Client: What surface does my minibinder cover on its target, a bacterial DUF4911 domain-containing protein?

The target sequence is: MSYCLYFQAHVKKESVWIVTSILRSCEHLAFDRNIDLPKSIFEFFVPADSVADFISLMDYFAKKELVFNLQQLPNRLLIEDV

The 74-residue starting binder is: GDDEEEILEQVRLFLEIAIEFRSRKGRRPRSLSKLVRRGLRYKLRSTKSESKSELAEAFFKALRELGWEDILED

Predicted structure:
Amino acid sequence: MSYCLYFQAHVKKESVWIVTSILRSCEHLAFDRNIDLPKSIFEFFVPADSVADFISLMDYFAKKELVFNLQQLPNRLLIEDV
Amino acid sequence: GDDEEEILEQVRLFLEIAIEFRSRKGRRPRSLSKLVRRGLRYKLRSTKSESKSELAEAFFKALRELGWEDILED
């Protein structure tokens, strides 16, 4: 059972600064990283007890058309550490 | 110009979200001032040197529209 859950999403390039500044201003909400600069795909590591708040915020961003295709995926670090 | 209007629109959107998020339950920024400063810093990193003053002016203009012009002086 992972302590952190793993998500990916597309973030509108022009608004990356909006999304990341808000996410990073919330203590212990998520660690985010851009993993595909041309496509503006971000990964997010989210503590298990923060997942509800994270999803709520990402849904808000989706309503403002800043974030798309939010997906929970198997944790990349657990899969790719070989 | 068109670039100036786009910058101002993006700044207004940022501030709208920042203010809305401050009033939400759960994980939220502790200080609107710190959030606004972080947003400005992040946007400046991707803004051309010749456009940085336009960005700063857009932030002040948008803050004045909201009655929050003092937030960046702290």

Consultant: It covers a mostly helical surface, where the target's hydrophobic W17, I18, I22, L57 and Y60 lie among polar residues such as S25, D53 and K64. Every structure and binding effect here is computed rather than measured.

Client: Is this binder improved by R27Q with K43L?

Consultant: It appears not; predicted binding hardly changes. In the binder's loop, Q27 keeps a backbone hydrogen bond to target D53 but gives up arginine's packing and its bond to target S50. In helix 2, leucine rests against target W17 as lysine did. The starting design remains the running best.

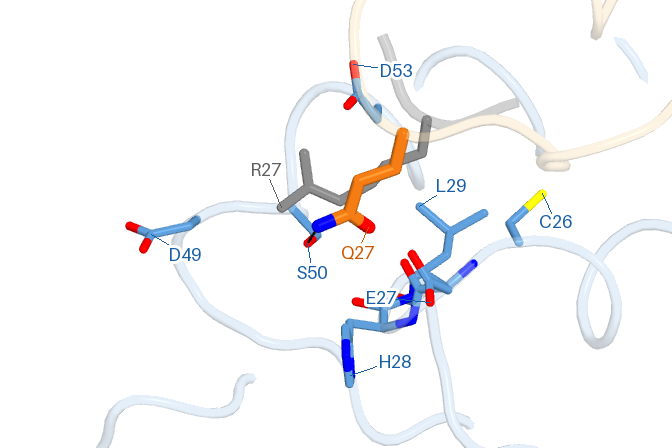
R27Q near target L29, S50 and D53, with the old side chain gray, the new one orange and target residues blue. Dashes in these pictures mark polar contacts in a single prediction; the description keeps to bonds found in a majority of the models.

Client: I only have budget for mutants that improve binding. Does F21V with R30M qualify?

Consultant: It doesn't; predicted binding is flat. The smaller valine in helix 1 trades target C26 and L57 for I22, while loop residue M30 gains packing and a backbone hydrogen bond with target S25. Gains and losses may cancel.

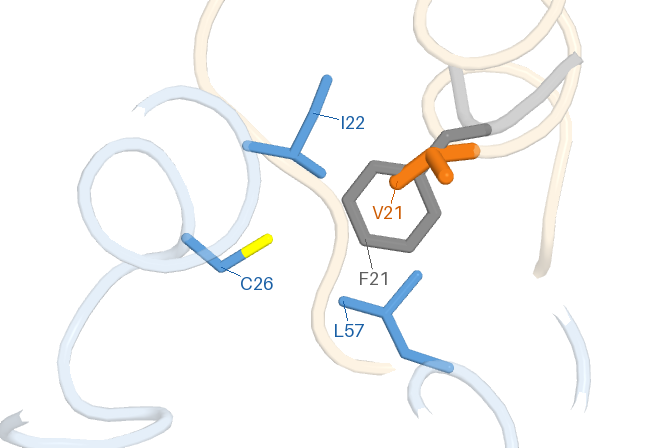
F21V with target I22, C26 and L57.

Client: Would L13W, I17D, L35G and Y42T together help or hurt the interaction?

Consultant: Hurt, and badly, by prediction. This mutant can't be placed reliably, so its contacts are unknown. The original residues, on helices 1 and 2, covered target I18, S21, I22 and Y60, among others. Putting a charge against hydrophobic surface and stripping away side chains are plausible causes.

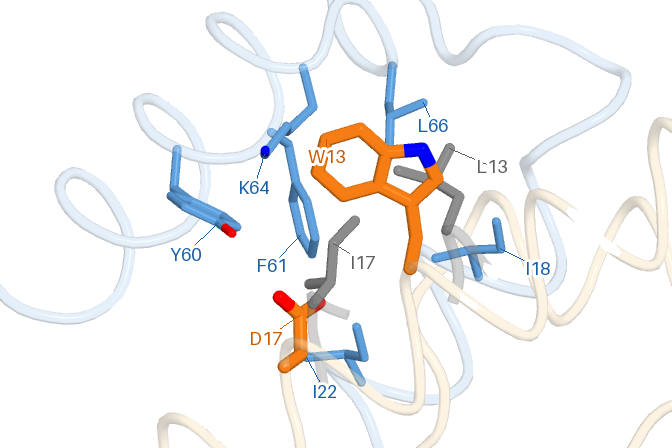
I17D and L13W laid onto the earlier pose, near target I18, I22, Y60 and L66.

Client: Does R30A with Y42M weaken or strengthen binding?

Consultant: Neither; it's computed to be steady. Methionine keeps tyrosine's packing against target T20 and S21 but loses target R24, hydrogen bond included, suggesting that bond is dispensable. Binder position 30 only grazes the target either way.

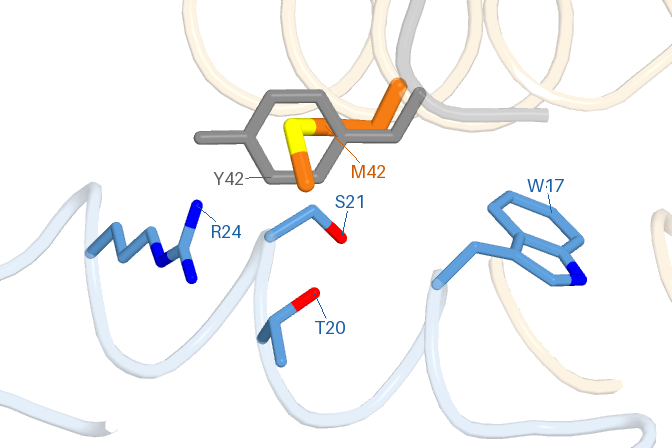
Y42M with target W17, T20, S21 and R24.

Client: Is the binder improved by L13N, R24D, R30K and F59Y?

Consultant: It appears not; predicted binding worsens sharply. Polar N13 largely lets go of target I18 and L66, D24 loses the hydrogen bond to target S56, and Y59 in helix 3 only brushes target W17. K30 gains a salt bridge to target E27, apparently too little to compensate.

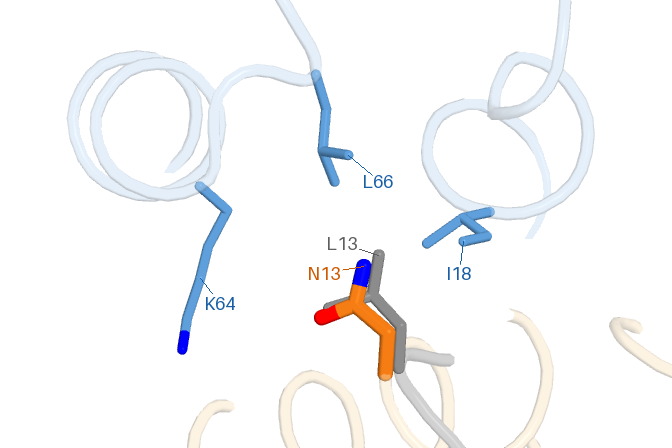
L13N with target I18, K64 and L66.

Client: Does the mutant with A18Y, E20I, R38L and Y42M earn a place in my budget?

Consultant: It doesn't; modelled binding falls a long way. Binder positions 38 and 42 lose their hydrogen bonds to target S25 and R24, while I20 still meets target Y60 and Y18 hardly engages target I22. Much of the packing survives, so the contacts don't explain so large a drop.

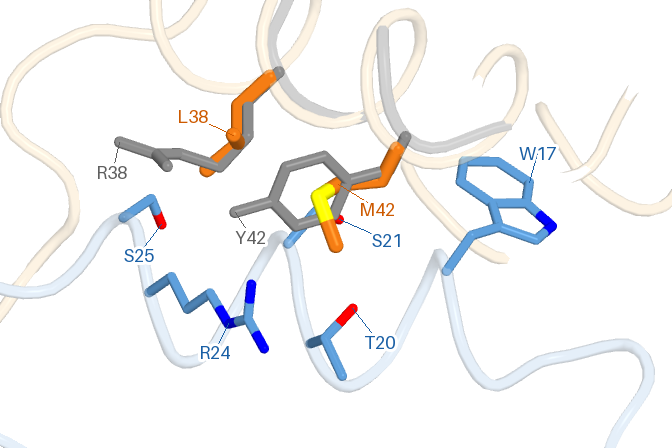
Y42M and R38L with target W17, S21, R24 and S25.

Client: Would R28H, P29L, R30K and L35V help or hurt?

Consultant: Help, the predictions say, and this becomes the running best. Where R28 skimmed the surface, the binder's H28 nestles against target C26, L29 and D53, hydrogen bonding to D53 and the E27 backbone. K30 forms a salt bridge with target E27, while positions 29 and 35 keep their partners. Better loop anchoring is a likely reason, though no mutation is isolated.

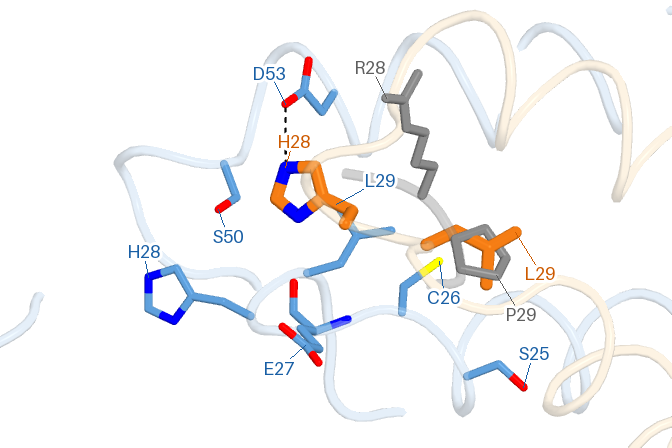
R28H and P29L with target S25, C26, E27, L29 and D53.

Client: On that design, do V11A, L13K, R38L and K43G weaken or strengthen binding?

Consultant: Neither; it's expected to hold steady. K13 loses target I18 but still lies along K64 and L66, perhaps using its long hydrocarbon stem. L38 loses the hydrogen bond to target S25. Positions 11 and 43 withdraw from target W17, which binder S46 now meets.

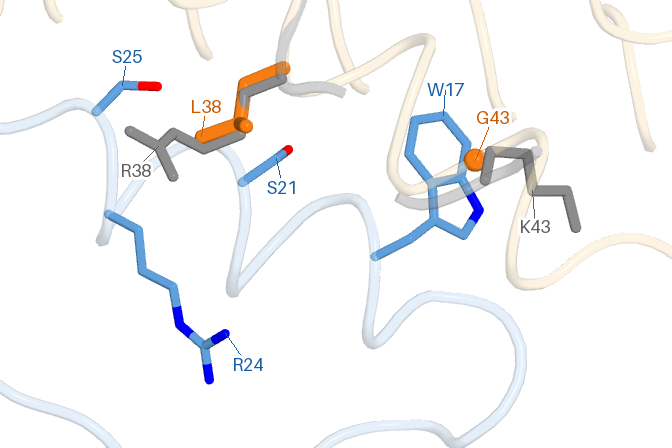
R38L and K43G with target W17, S21, R24 and S25.

Client: Is the running best improved by G26F with H28's neighbour changed too, as R27H?

Consultant: It appears so; predicted binding rises, and both mutations carry forward. Glycine made no lasting contact, whereas F26 lies against target C26, L29, D53 and L57. Covering that largely hydrophobic patch with a ring probably outweighs losing the salt bridge from binder R27 to target D53.

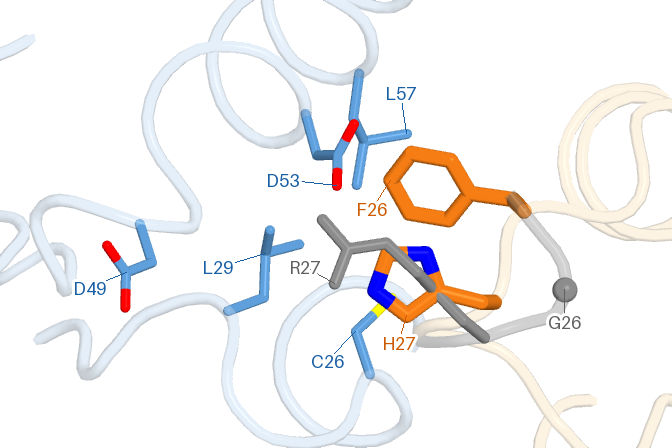
G26F and R27H with target C26, L29, D53 and L57.

Client: Does F26K with K34R qualify for my budget?

Consultant: It doesn't; computed binding goes down. Lysine abandons the ring's patch and only grazes target D53. Position 34 in helix 2 had little contact to lose, so the missing phenylalanine is the likelier cause.

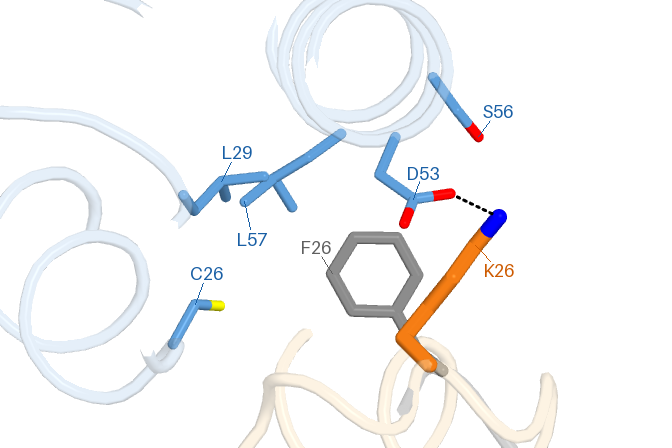
F26K with target C26, L29, D53 and L57.

Client: Would D2P with F21L help or hurt?

Consultant: Neither, really, as modelled. Leucine loses target Y60 but keeps L57, so a smaller hydrophobic residue seems adequate. Binder position 2 has no stable target contact before or after.

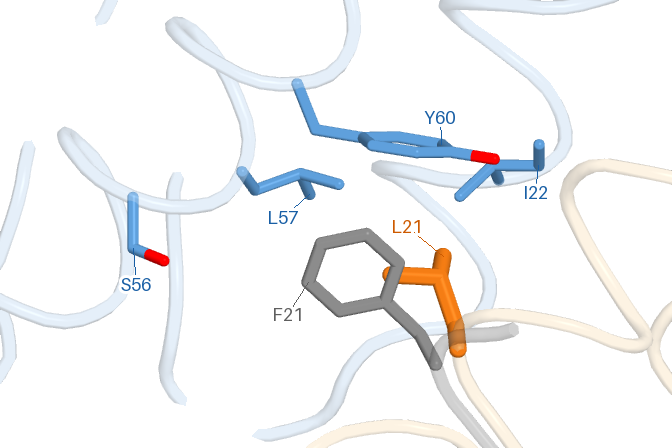
F21L with target I22, S56, L57 and Y60.

Client: Does E20D with R38F weaken or strengthen binding?

Consultant: Neither; the prediction is steady. D20 stays against target Y60 and adds a hydrogen bond to it. F38 keeps arginine's packing with target S21 and R24, but its ring cannot replace the hydrogen bond to target S25.

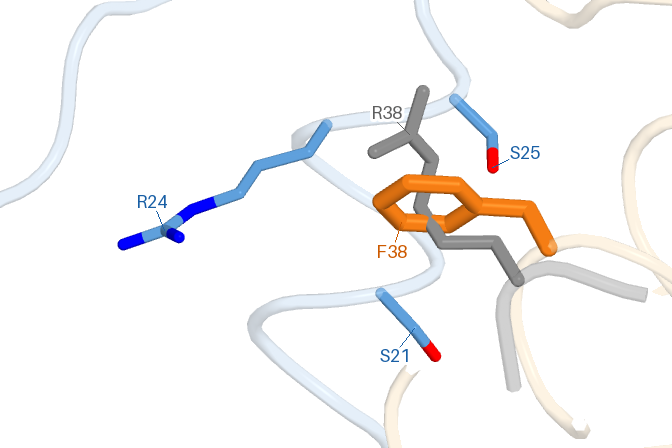
R38F with target S21, R24 and S25.

Client: Is the binder improved by H27K with K43A?

Consultant: It appears so; predicted binding increases, making this the running best. Position 27 still only brushes target D53, and alanine meets target W17 as lysine did. Alanine generally favors helices, but the contacts don't explain the gain.

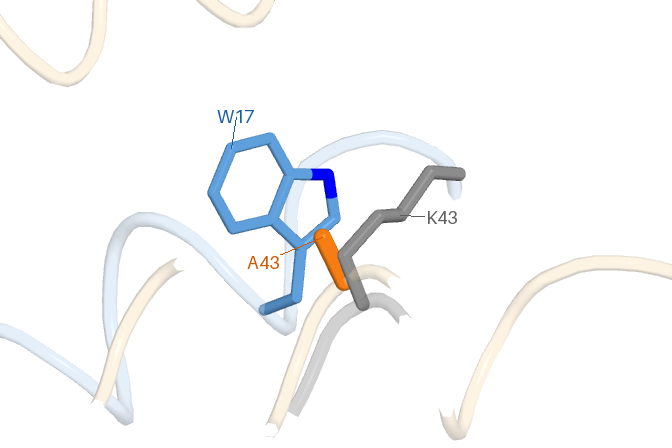
K43A with target W17.

Client: Is L8A with F60V worth my budget?

Consultant: It isn't; expected binding is flat. These positions, in helices 1 and 3, make no lasting target contact in either form.

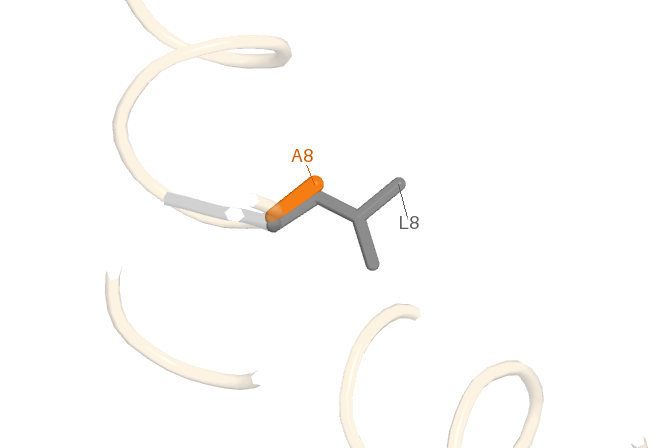
L8A, with no target residue close enough to draw.

Client: Would L8A with R45E help or hurt?

Consultant: Neither, really, by prediction. Position 8 again stays off the interface, as does position 45 in helix 2, which may be why reversing its charge matters little.

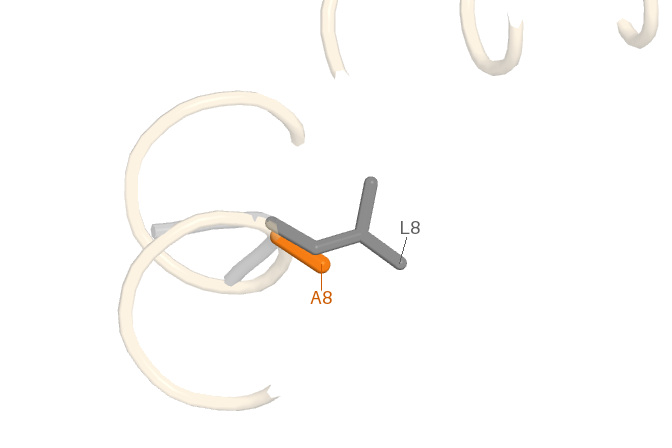
L8A, with no target residue within drawing range.

Client: Do F14A, R24E, V35E and A43Q weaken or strengthen binding?

Consultant: They weaken it greatly in the predictions, leaving no trustworthy bound arrangement. F14 in helix 1 covered target W17, I18 and I22, and V35 met target I22 and S25. Removing the ring and adding a charge there could explain it, though the other two mutations may contribute.

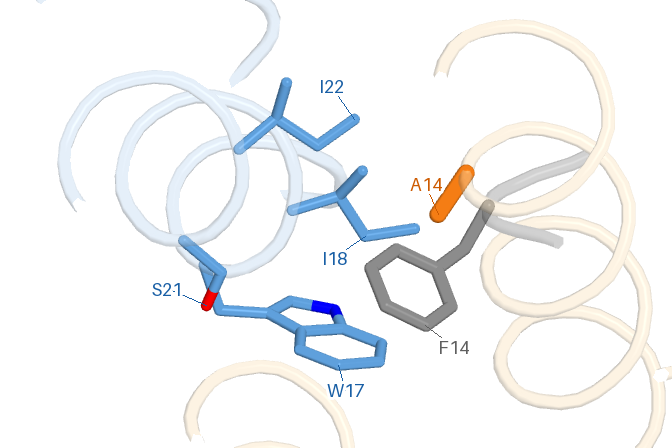
F14A with target W17, I18, S21 and I22.

Client: Which design comes out best overall?

Consultant: The one carrying G26F, R27K, R28H, P29L, R30K, L35V and K43A relative to the start. It is predicted to bind far better, with a confidently modelled interface.

Its sequence is: GDDEEEILEQVRLFLEIAIEFRSRKFKHLKSLSKVVRRGLRYALRSTKSESKSELAEAFFKALRELGWEDILED

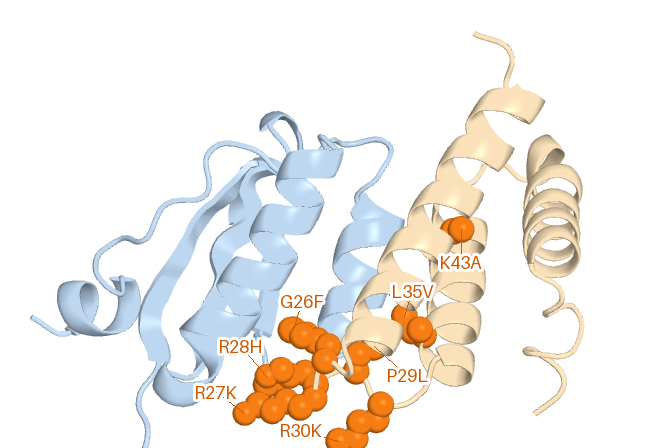
The final complex, with the target pale blue, the binder pale orange and side chains that differ from the start as orange spheres.

Client: So what does this target want from a binder?

Consultant: The predictions favor hydrophobic cover from binder L13, F14, I17, F21 and V35 across target W17, I18, I22, L57, Y60 and L66, with binder E16 pairing with target K64. In the loop, they favor an aromatic ring at 26 and a histidine at 28 that both packs and hydrogen bonds, though each arrived with other mutations.

Binder R38 and Y42 cover target S21 and R24, and small A43 suffices against target W17. Positions 21, 38 and 42 can accept other hydrophobic side chains, although one mutant changing both 38 and 42 fares far worse. The predictions argue against lysine at 26, and against combinations that put tiny, short polar or acidic residues at 13, 14, 17 or 35.